# Swapping side chains in a nanobody against an Sm-like protein

The target is a putative snRNP Sm-like protein.

Target sequence: MLERGLMGQRPLDILNESLNGPVIVKLKDGRVFRGELQGYDIHMNLVMDKTEEVAEGAVARNIGTVIVRGDNVVYISP

Starting nanobody, numbered sequentially like the target: QVQLQESGGGLVQAGGSLRLSCAASGNTFRILATGWYRQAPGKEREFVAGITAFGKTDYADSVKGRFTISRDNAKNTVYLQMNSLKPEDTAVYYCAVGSFVNLRNPGFYDYWGQGTQVTVSS

Computed backbone of the complex, before any changes:
């Protein structure tokens, strides 16, 4: 396994630094979720809390706690 | 298969310190999260502190500033340094490990230790 400092920031390092903090997640179906990152695994499956779906810059609905499967994620923005 | 061995518990006076160790053996290469939980008689098991394989830590409010979690990757061991101990810290302390990082949720840990008793006298 490559050392962290030699290869720059890996995707899991970014998730690790964002743990318990805000994230925005774009899904393959176009939905955007905004919430707190509460957990993750090596497949980038996520647990989010206080999650809202955002559309056109405003909250479209409140979701709360959600598990987002990594294979549905286009991007994750801290 | 992972085996966990806690050690370092005991009887200590209020204001004192203890260091708990959680040594992992077996198939440890997929461990991404290690947590310490505690359970006092008649109470539910509660989160104390957690650490990820990448060094992010989290603490329950009741121990923040007094307890420090750290890891020694070479020994596959996680430590909980407990300073300024209070009688309300009395409990059985359990370590747990898992391949999913969700430090505060006990349901996301795959393996648990047998527990070590910490007793803080006034």
């Amino acid at each position: 396994m490559l050392e962290r400092g030699l290869m720059g920031q890996r995707p899991l390092d970014i998730l690790n630094e964002s743990l318990n903090g805000p994230v925005i997640v774009k899904l393959k179906d176009g939905r955007v979720f905004r919430g707190e990152l509460q957990g993750y695994d090596i497949h980038m499956n996520l647990v989010m809390d206080k999650t809202e779906e955002v559309a056109e810059g405003a909250v479209a609905r409140n979701i709360g706690t959600v598990i987002v499967r990594g294979d549905n994620v286009v991007y994750i923005s801290p | 298969q992972v085996q966990l061995q806690e050690s370092g518990g005991g009887l200590v006076q209020a204001g004192g310190s203890l260091r708990l160790s959680c040594a992992a053996s077996g198939n440890t290469f997929r461990i991404l999260a290690t947590g310490w939980y505690r359970q006092a008689p008649g109470k539910e098991r509660e989160f104390v502190a957690g650490i990820t394989a990448f060094g992010k830590t989290d603490y329950a409010d009741s121990v923040k500033g007094r307890f420090t979690i750290s890891r020694d990757n070479a020994k596959n061991t996680v430590y909980l340094q407990m300073n300024s101990l209070k009688p309300e810290d009395t409990a059985v302390y359990y370590c747990a490990v898992g391949s999913f990082v969700n430090l505060r949720n006990p349901g996301f840990y795959d393996y648990w230790g047998q527990g070590t008793q910490v007793t803080v006298s006034s």

Every structure and outcome here comes from computer prediction, and none from a lab measurement.

## Round 1: L32M

The starting nanobody, our first reference, has no reliable placement on the target, so Leu32 in its CDR1 loop has no known partner. Does L32M improve or worsen binding?

Prediction: Worsens it.

Methionine is longer and more flexible, but this design is also unplaced, so contacts can't explain the drop. Leucine stays.

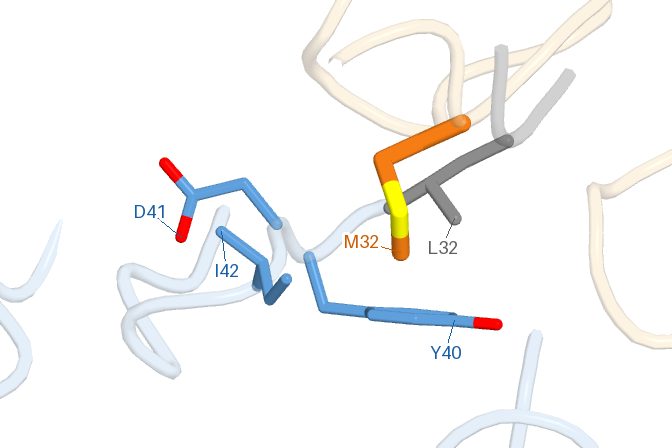
L32M near target Tyr40, Asp41 and Ile42, with the old side chain gray, the new one orange and target residues blue. In every panel, a dashed line is a polar contact in that particular model; some don't hold up in repeat predictions, and the text doesn't count them.

## Round 2: F54L and V101L

The nanobody's Phe54 (CDR2) and Val101 (CDR3), neither with established contacts, both become leucine. Gain, loss or no change?

Prediction: Loss.

One side chain shrinks, the other grows, and the binding position stays uncertain. Neither can be singled out, and both are reverted.

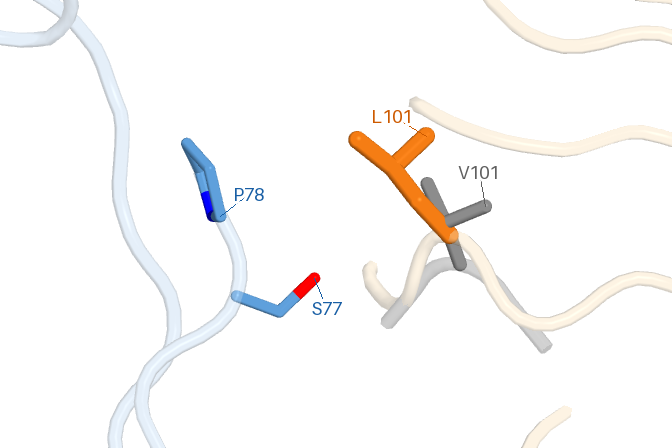
V101L with target Ser77 and Pro78, the old binder overlaid on the new pose.

## Round 3: F108G

This swap removes the side chain of Phe108 in CDR3, whose partners are likewise unknown. Does F108G impair binding?

Prediction: No, binding is left about as it was.

With neither design convincingly docked, that says little about the ring's role. The reference stands.

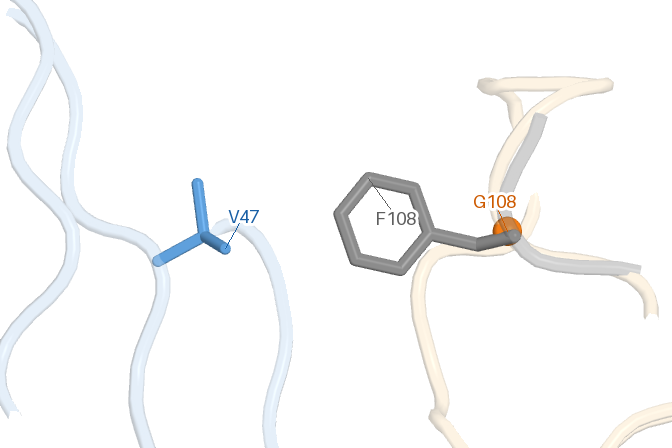
F108G beside target Val47.

## Round 4: N102Y

Small, polar Asn102 in CDR3, with no contacts we can trust, becomes a large aromatic. Does N102Y improve affinity?

Prediction: Yes, affinity improves.

The nanobody now settles into a credible pose, with Tyr102 against the target's strand residues Gln38 and Val47. A broad ring probably covers valine and the hydrocarbon part of glutamine better than asparagine can. This becomes the reference.

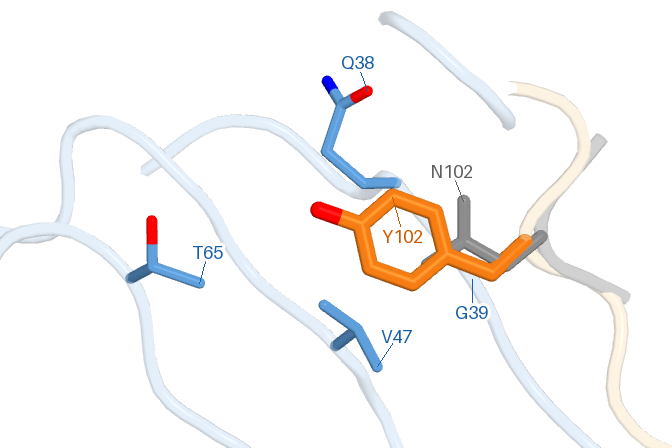
N102Y with target Gln38, Gly39, Val47 and Thr65.

## Round 5: F108V

In the new reference, CDR3's Phe108 makes no consistent contact with the target. Does the smaller valine improve or worsen binding?

Prediction: Neither; it looks neutral.

Val108 makes no lasting contact either, and although the nanobody's Phe100 loses its packing against target Asn45, the cost appears negligible. Position 108 seems peripheral. The swap is not kept.

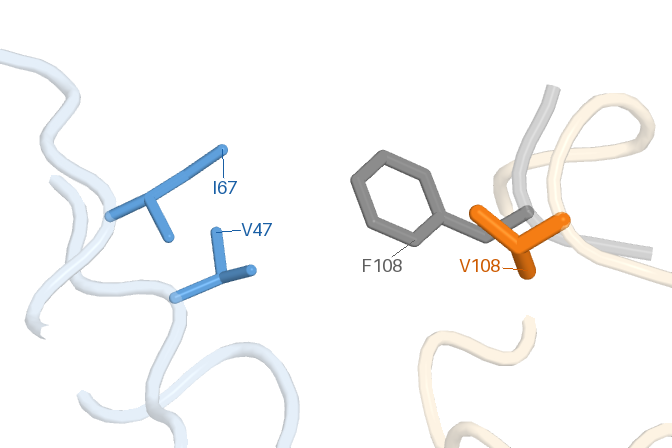
F108V with target Val47 and Ile67.

## Round 6: T52N

Thr52 in CDR2 hydrogen-bonds to Asn16 on the target's helix. Gain, loss or no change from T52N?

Prediction: A large loss.

The design no longer docks reliably. Asparagine can also form hydrogen bonds, but its polar atoms reach farther than threonine's hydroxyl, and this site may need the shorter geometry. Threonine stays.

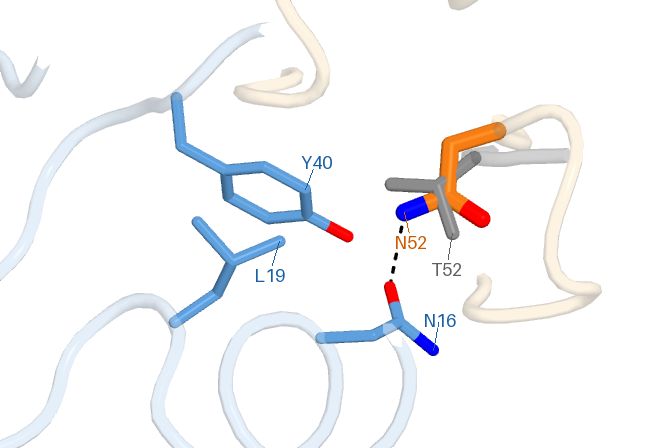
T52N with target Asn16, Leu19 and Tyr40.

## Round 7: F29D and P106E

Phe29 in CDR1 and Pro106 in CDR3 both become acidic. Neither touches the target consistently. Does the pair impair binding?

Prediction: No, it improves binding.

Asp29 and Glu106 have no regular partners either, so contacts don't explain the gain. Altered charge or loop shape could contribute, but neither swap can be credited alone. Both join the reference.

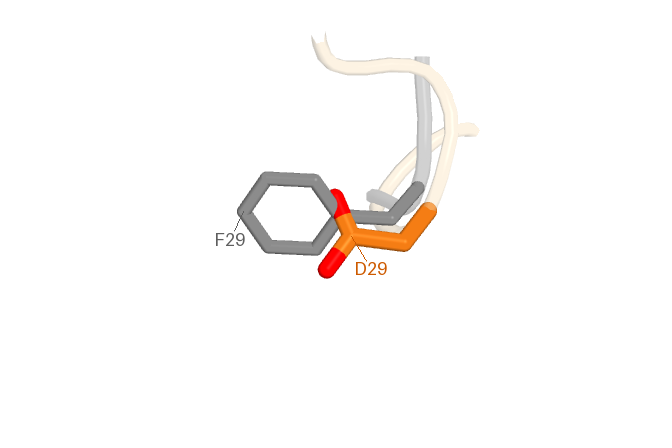
F29D, with no target residue close enough to draw.

## Round 8: G55K and F100I

Gly55 in CDR2 just grazes target Asn16, while Phe100 in CDR3 lies across Gly39, Tyr40, Asp41, Asn45 and Val47 on the target's strands. Do G55K and F100I improve affinity?

Prediction: No, affinity drops sharply.

The pose becomes uncertain. Lysine adds bulk and charge beside the helix, and isoleucine gives up a broad ring, so either could be responsible. Both are discarded.

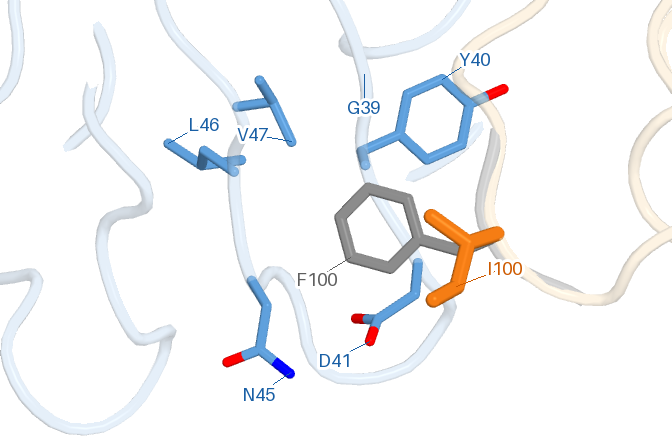
F100I with target Gly39, Tyr40, Asp41, Asn45, Leu46 and Val47.

## Round 9: V101L

Val101 in CDR3 nestles against the target's Leu19 and Tyr40, and its backbone hydrogen-bonds to that of Tyr40. Does V101L on its own improve or worsen binding?

Prediction: Worsens it, by a lot.

No dependable pose remains. Valine branches next to the backbone and favors an extended shape, which suits pairing with a strand. Leucine is also hydrophobic, but its extra length may push the backbones apart. Valine stays.

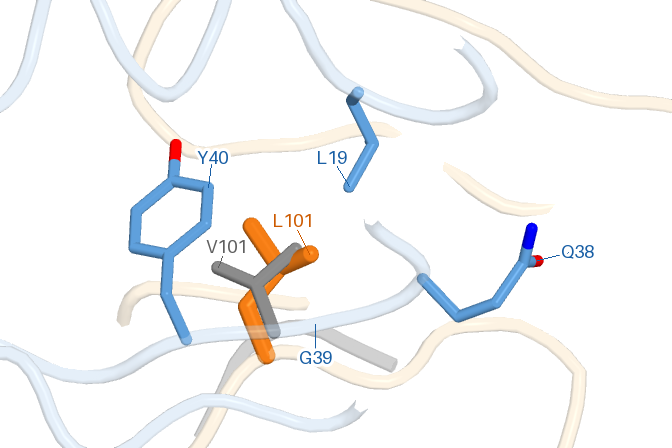
V101L with target Leu19, Gln38, Gly39 and Tyr40.

## Round 10: F100D

Here the nanobody's Phe100, which covers the target patch from Gly39 to Asp41 plus Asn45 and Val47, becomes aspartate. Gain, loss or no change?

Prediction: A heavy loss.

The variant can't be placed with confidence. Aspartate would cover much less surface and bring a negative charge near target Asp41, both plausible penalties. The reference is unchanged.

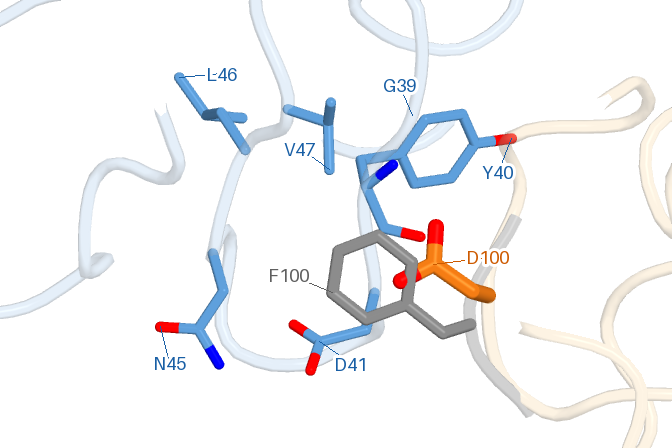
F100D overlaid on the earlier design's pose, with target Gly39, Tyr40, Asp41, Asn45, Leu46 and Val47.

## Round 11: D58H and V101H

Asp58 in CDR2 hydrogen-bonds to target Asn20, and Val101 in CDR3 sits against Leu19 while pairing with Tyr40. Does turning both into histidine impair binding?

Prediction: Yes, binding is badly impaired.

Docking again becomes unreliable. A bulky, polar ring may fit poorly where even leucine fails, though losing the Asp58 hydrogen bond could matter too. Neither swap is kept.

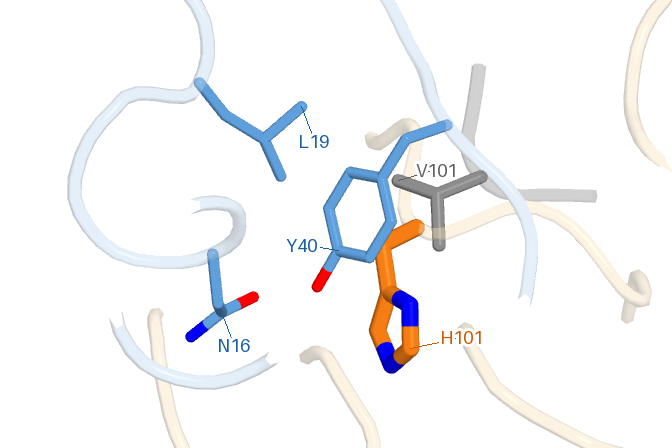
V101H with target Asn16, Leu19 and Tyr40.

## Round 12: F54G

Phe54 in CDR2 rests on the target's Leu12 and Asn16, and its backbone hydrogen-bonds to Asn16. Does F54G improve affinity?

Prediction: Yes, affinity improves.

Gly54 gives up the packing but keeps the hydrogen bond. The backbone may be what counts here, with glycine letting the loop sit more comfortably against the helix. Gly54 enters the reference.

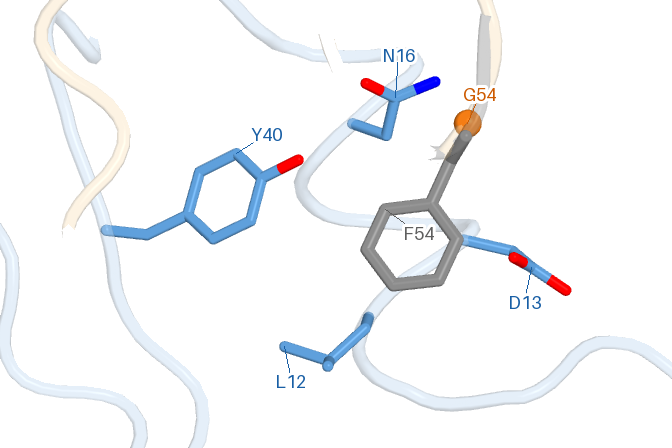
F54G with target Leu12, Asp13, Asn16 and Tyr40.

## Round 13: K56Y

Lys56 in CDR2 leans on Leu19, in a loop of the target. Does K56Y improve or worsen binding?

Prediction: Improves it.

Tyr56 has the same partner. A flat, uncharged ring probably makes a better cover for leucine than a flexible chain with a charged tip. This design is the new reference.

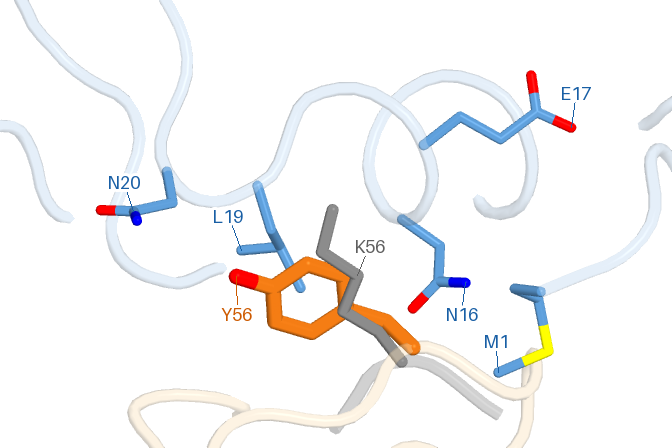
K56Y with target Met1, Asn16, Glu17, Leu19 and Asn20.

## Round 14: L32Y and G54S

Leu32 in CDR1 packs against target Asp41, and Gly54 in CDR2 holds its backbone hydrogen bond to Asn16. Gain, loss or no change from L32Y with G54S?

Prediction: A large loss.

The nanobody loses its well-defined placement. Tyrosine may crowd the Asp41 region, or serine may restrict the CDR2 loop. Since position 54 has accommodated phenylalanine, serine's size alone is an unlikely cause. The two effects can't be separated, and both swaps are dropped.

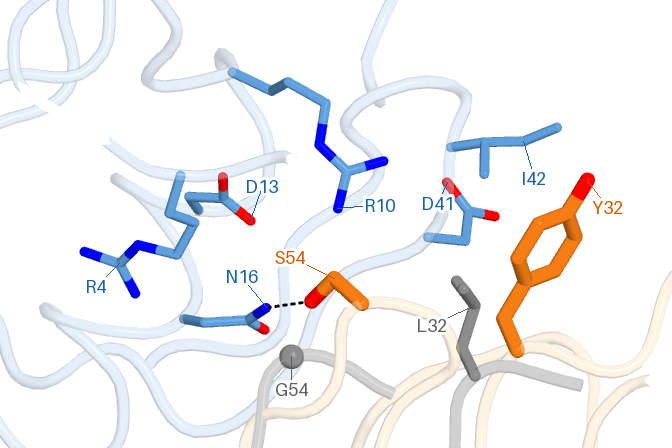
G54S and L32Y with target Arg4, Arg10, Asp13, Asn16, Asp41 and Ile42.

## Round 15: R30S

Arg30 in CDR1 has no persistent contact with the target. Does trading it for small, uncharged serine impair binding?

Prediction: No, binding is essentially intact.

Ser30 has no regular partner either, which suggests this side chain matters little. The nanobody's Leu32 picks up a contact with target Ile42, without clear benefit. The reference keeps arginine.

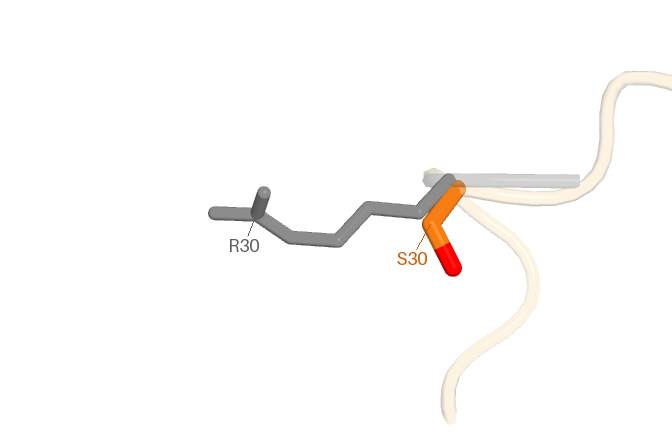
R30S, with no target residue near enough to show.

## Round 16: F100I

Phe100 in CDR3 still spans target Gly39, Tyr40, Asp41, Asn45 and Val47. Does F100I, this time without G55K, improve affinity?

Prediction: No, affinity falls steeply.

The single swap is enough to unsettle the pose, so the round 8 result need not depend on lysine. Target Gly39 has no side chain, which likely leaves a flat surface that a ring covers better than branched isoleucine. Phenylalanine stays.

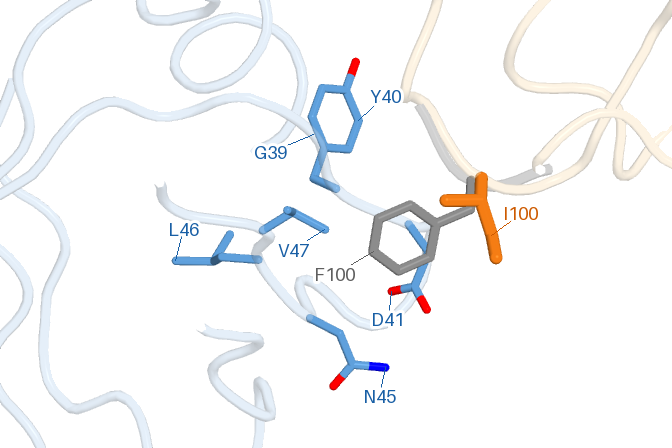
F100I alone, with target Gly39, Tyr40, Asp41, Asn45, Leu46 and Val47.

## Round 17: F100L

Leucine now replaces Phe100 over that same target patch, branching at the same carbon as phenylalanine. Does F100L improve or worsen binding?

Prediction: Worsens it severely.

Once more there is no trustworthy pose. With aspartate, isoleucine and leucine all faring badly, the site appears to need the ring's size and flatness as well as its hydrophobicity. The swap is rejected.

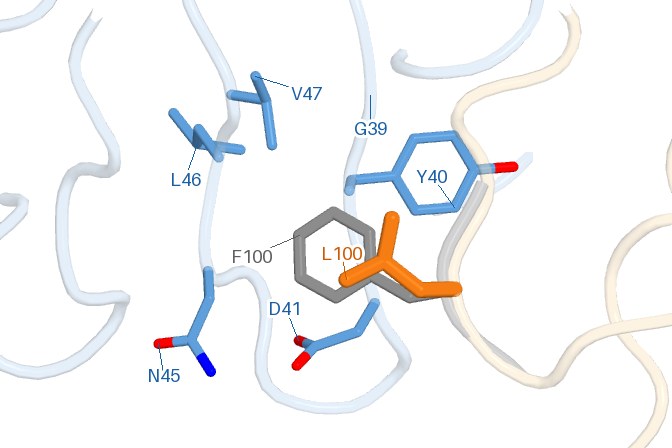
F100L with target Gly39, Tyr40, Asp41, Asn45, Leu46 and Val47.

## The resulting design

The best design comes from round 13 and carries F29D, F54G, K56Y, N102Y and P106E. It is predicted to bind far better than the starting nanobody, with moderate confidence in the modelled interface.

Final sequence: QVQLQESGGGLVQAGGSLRLSCAASGNTDRILATGWYRQAPGKEREFVAGITAGGYTDYADSVKGRFTISRDNAKNTVYLQMNSLKPEDTAVYYCAVGSFVYLRNEGFYDYWGQGTQVTVSS

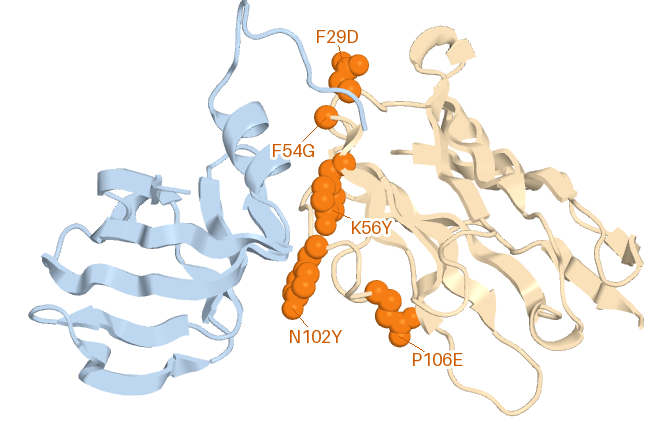
The final complex, with the target pale blue, the nanobody pale orange and the side chains that differ from the start as orange spheres.

## What this target wants from a binder

On the target's strands, the predictions favor three consecutive CDR3 residues: phenylalanine at 100 over the Gly39 patch, compact valine at 101 against Leu19 with its backbone paired to Tyr40, and tyrosine at 102 on Gln38 and Val47.

In CDR2, they favor threonine at 52 and glycine at 54, both hydrogen-bonded to target Asn16, and tyrosine at 56 covering Leu19. In CDR1, Leu32 against target Asp41 is worth keeping. The nanobody's acidic residues at 29 and 106 are supported only as a pair, while positions 30 and 108 seem tolerant of the swaps tried.

The predictions argue against removing the ring at 100, enlarging 101 or lengthening the polar side chain at 52. Even conservative-looking swaps at these positions bring large predicted losses in binding.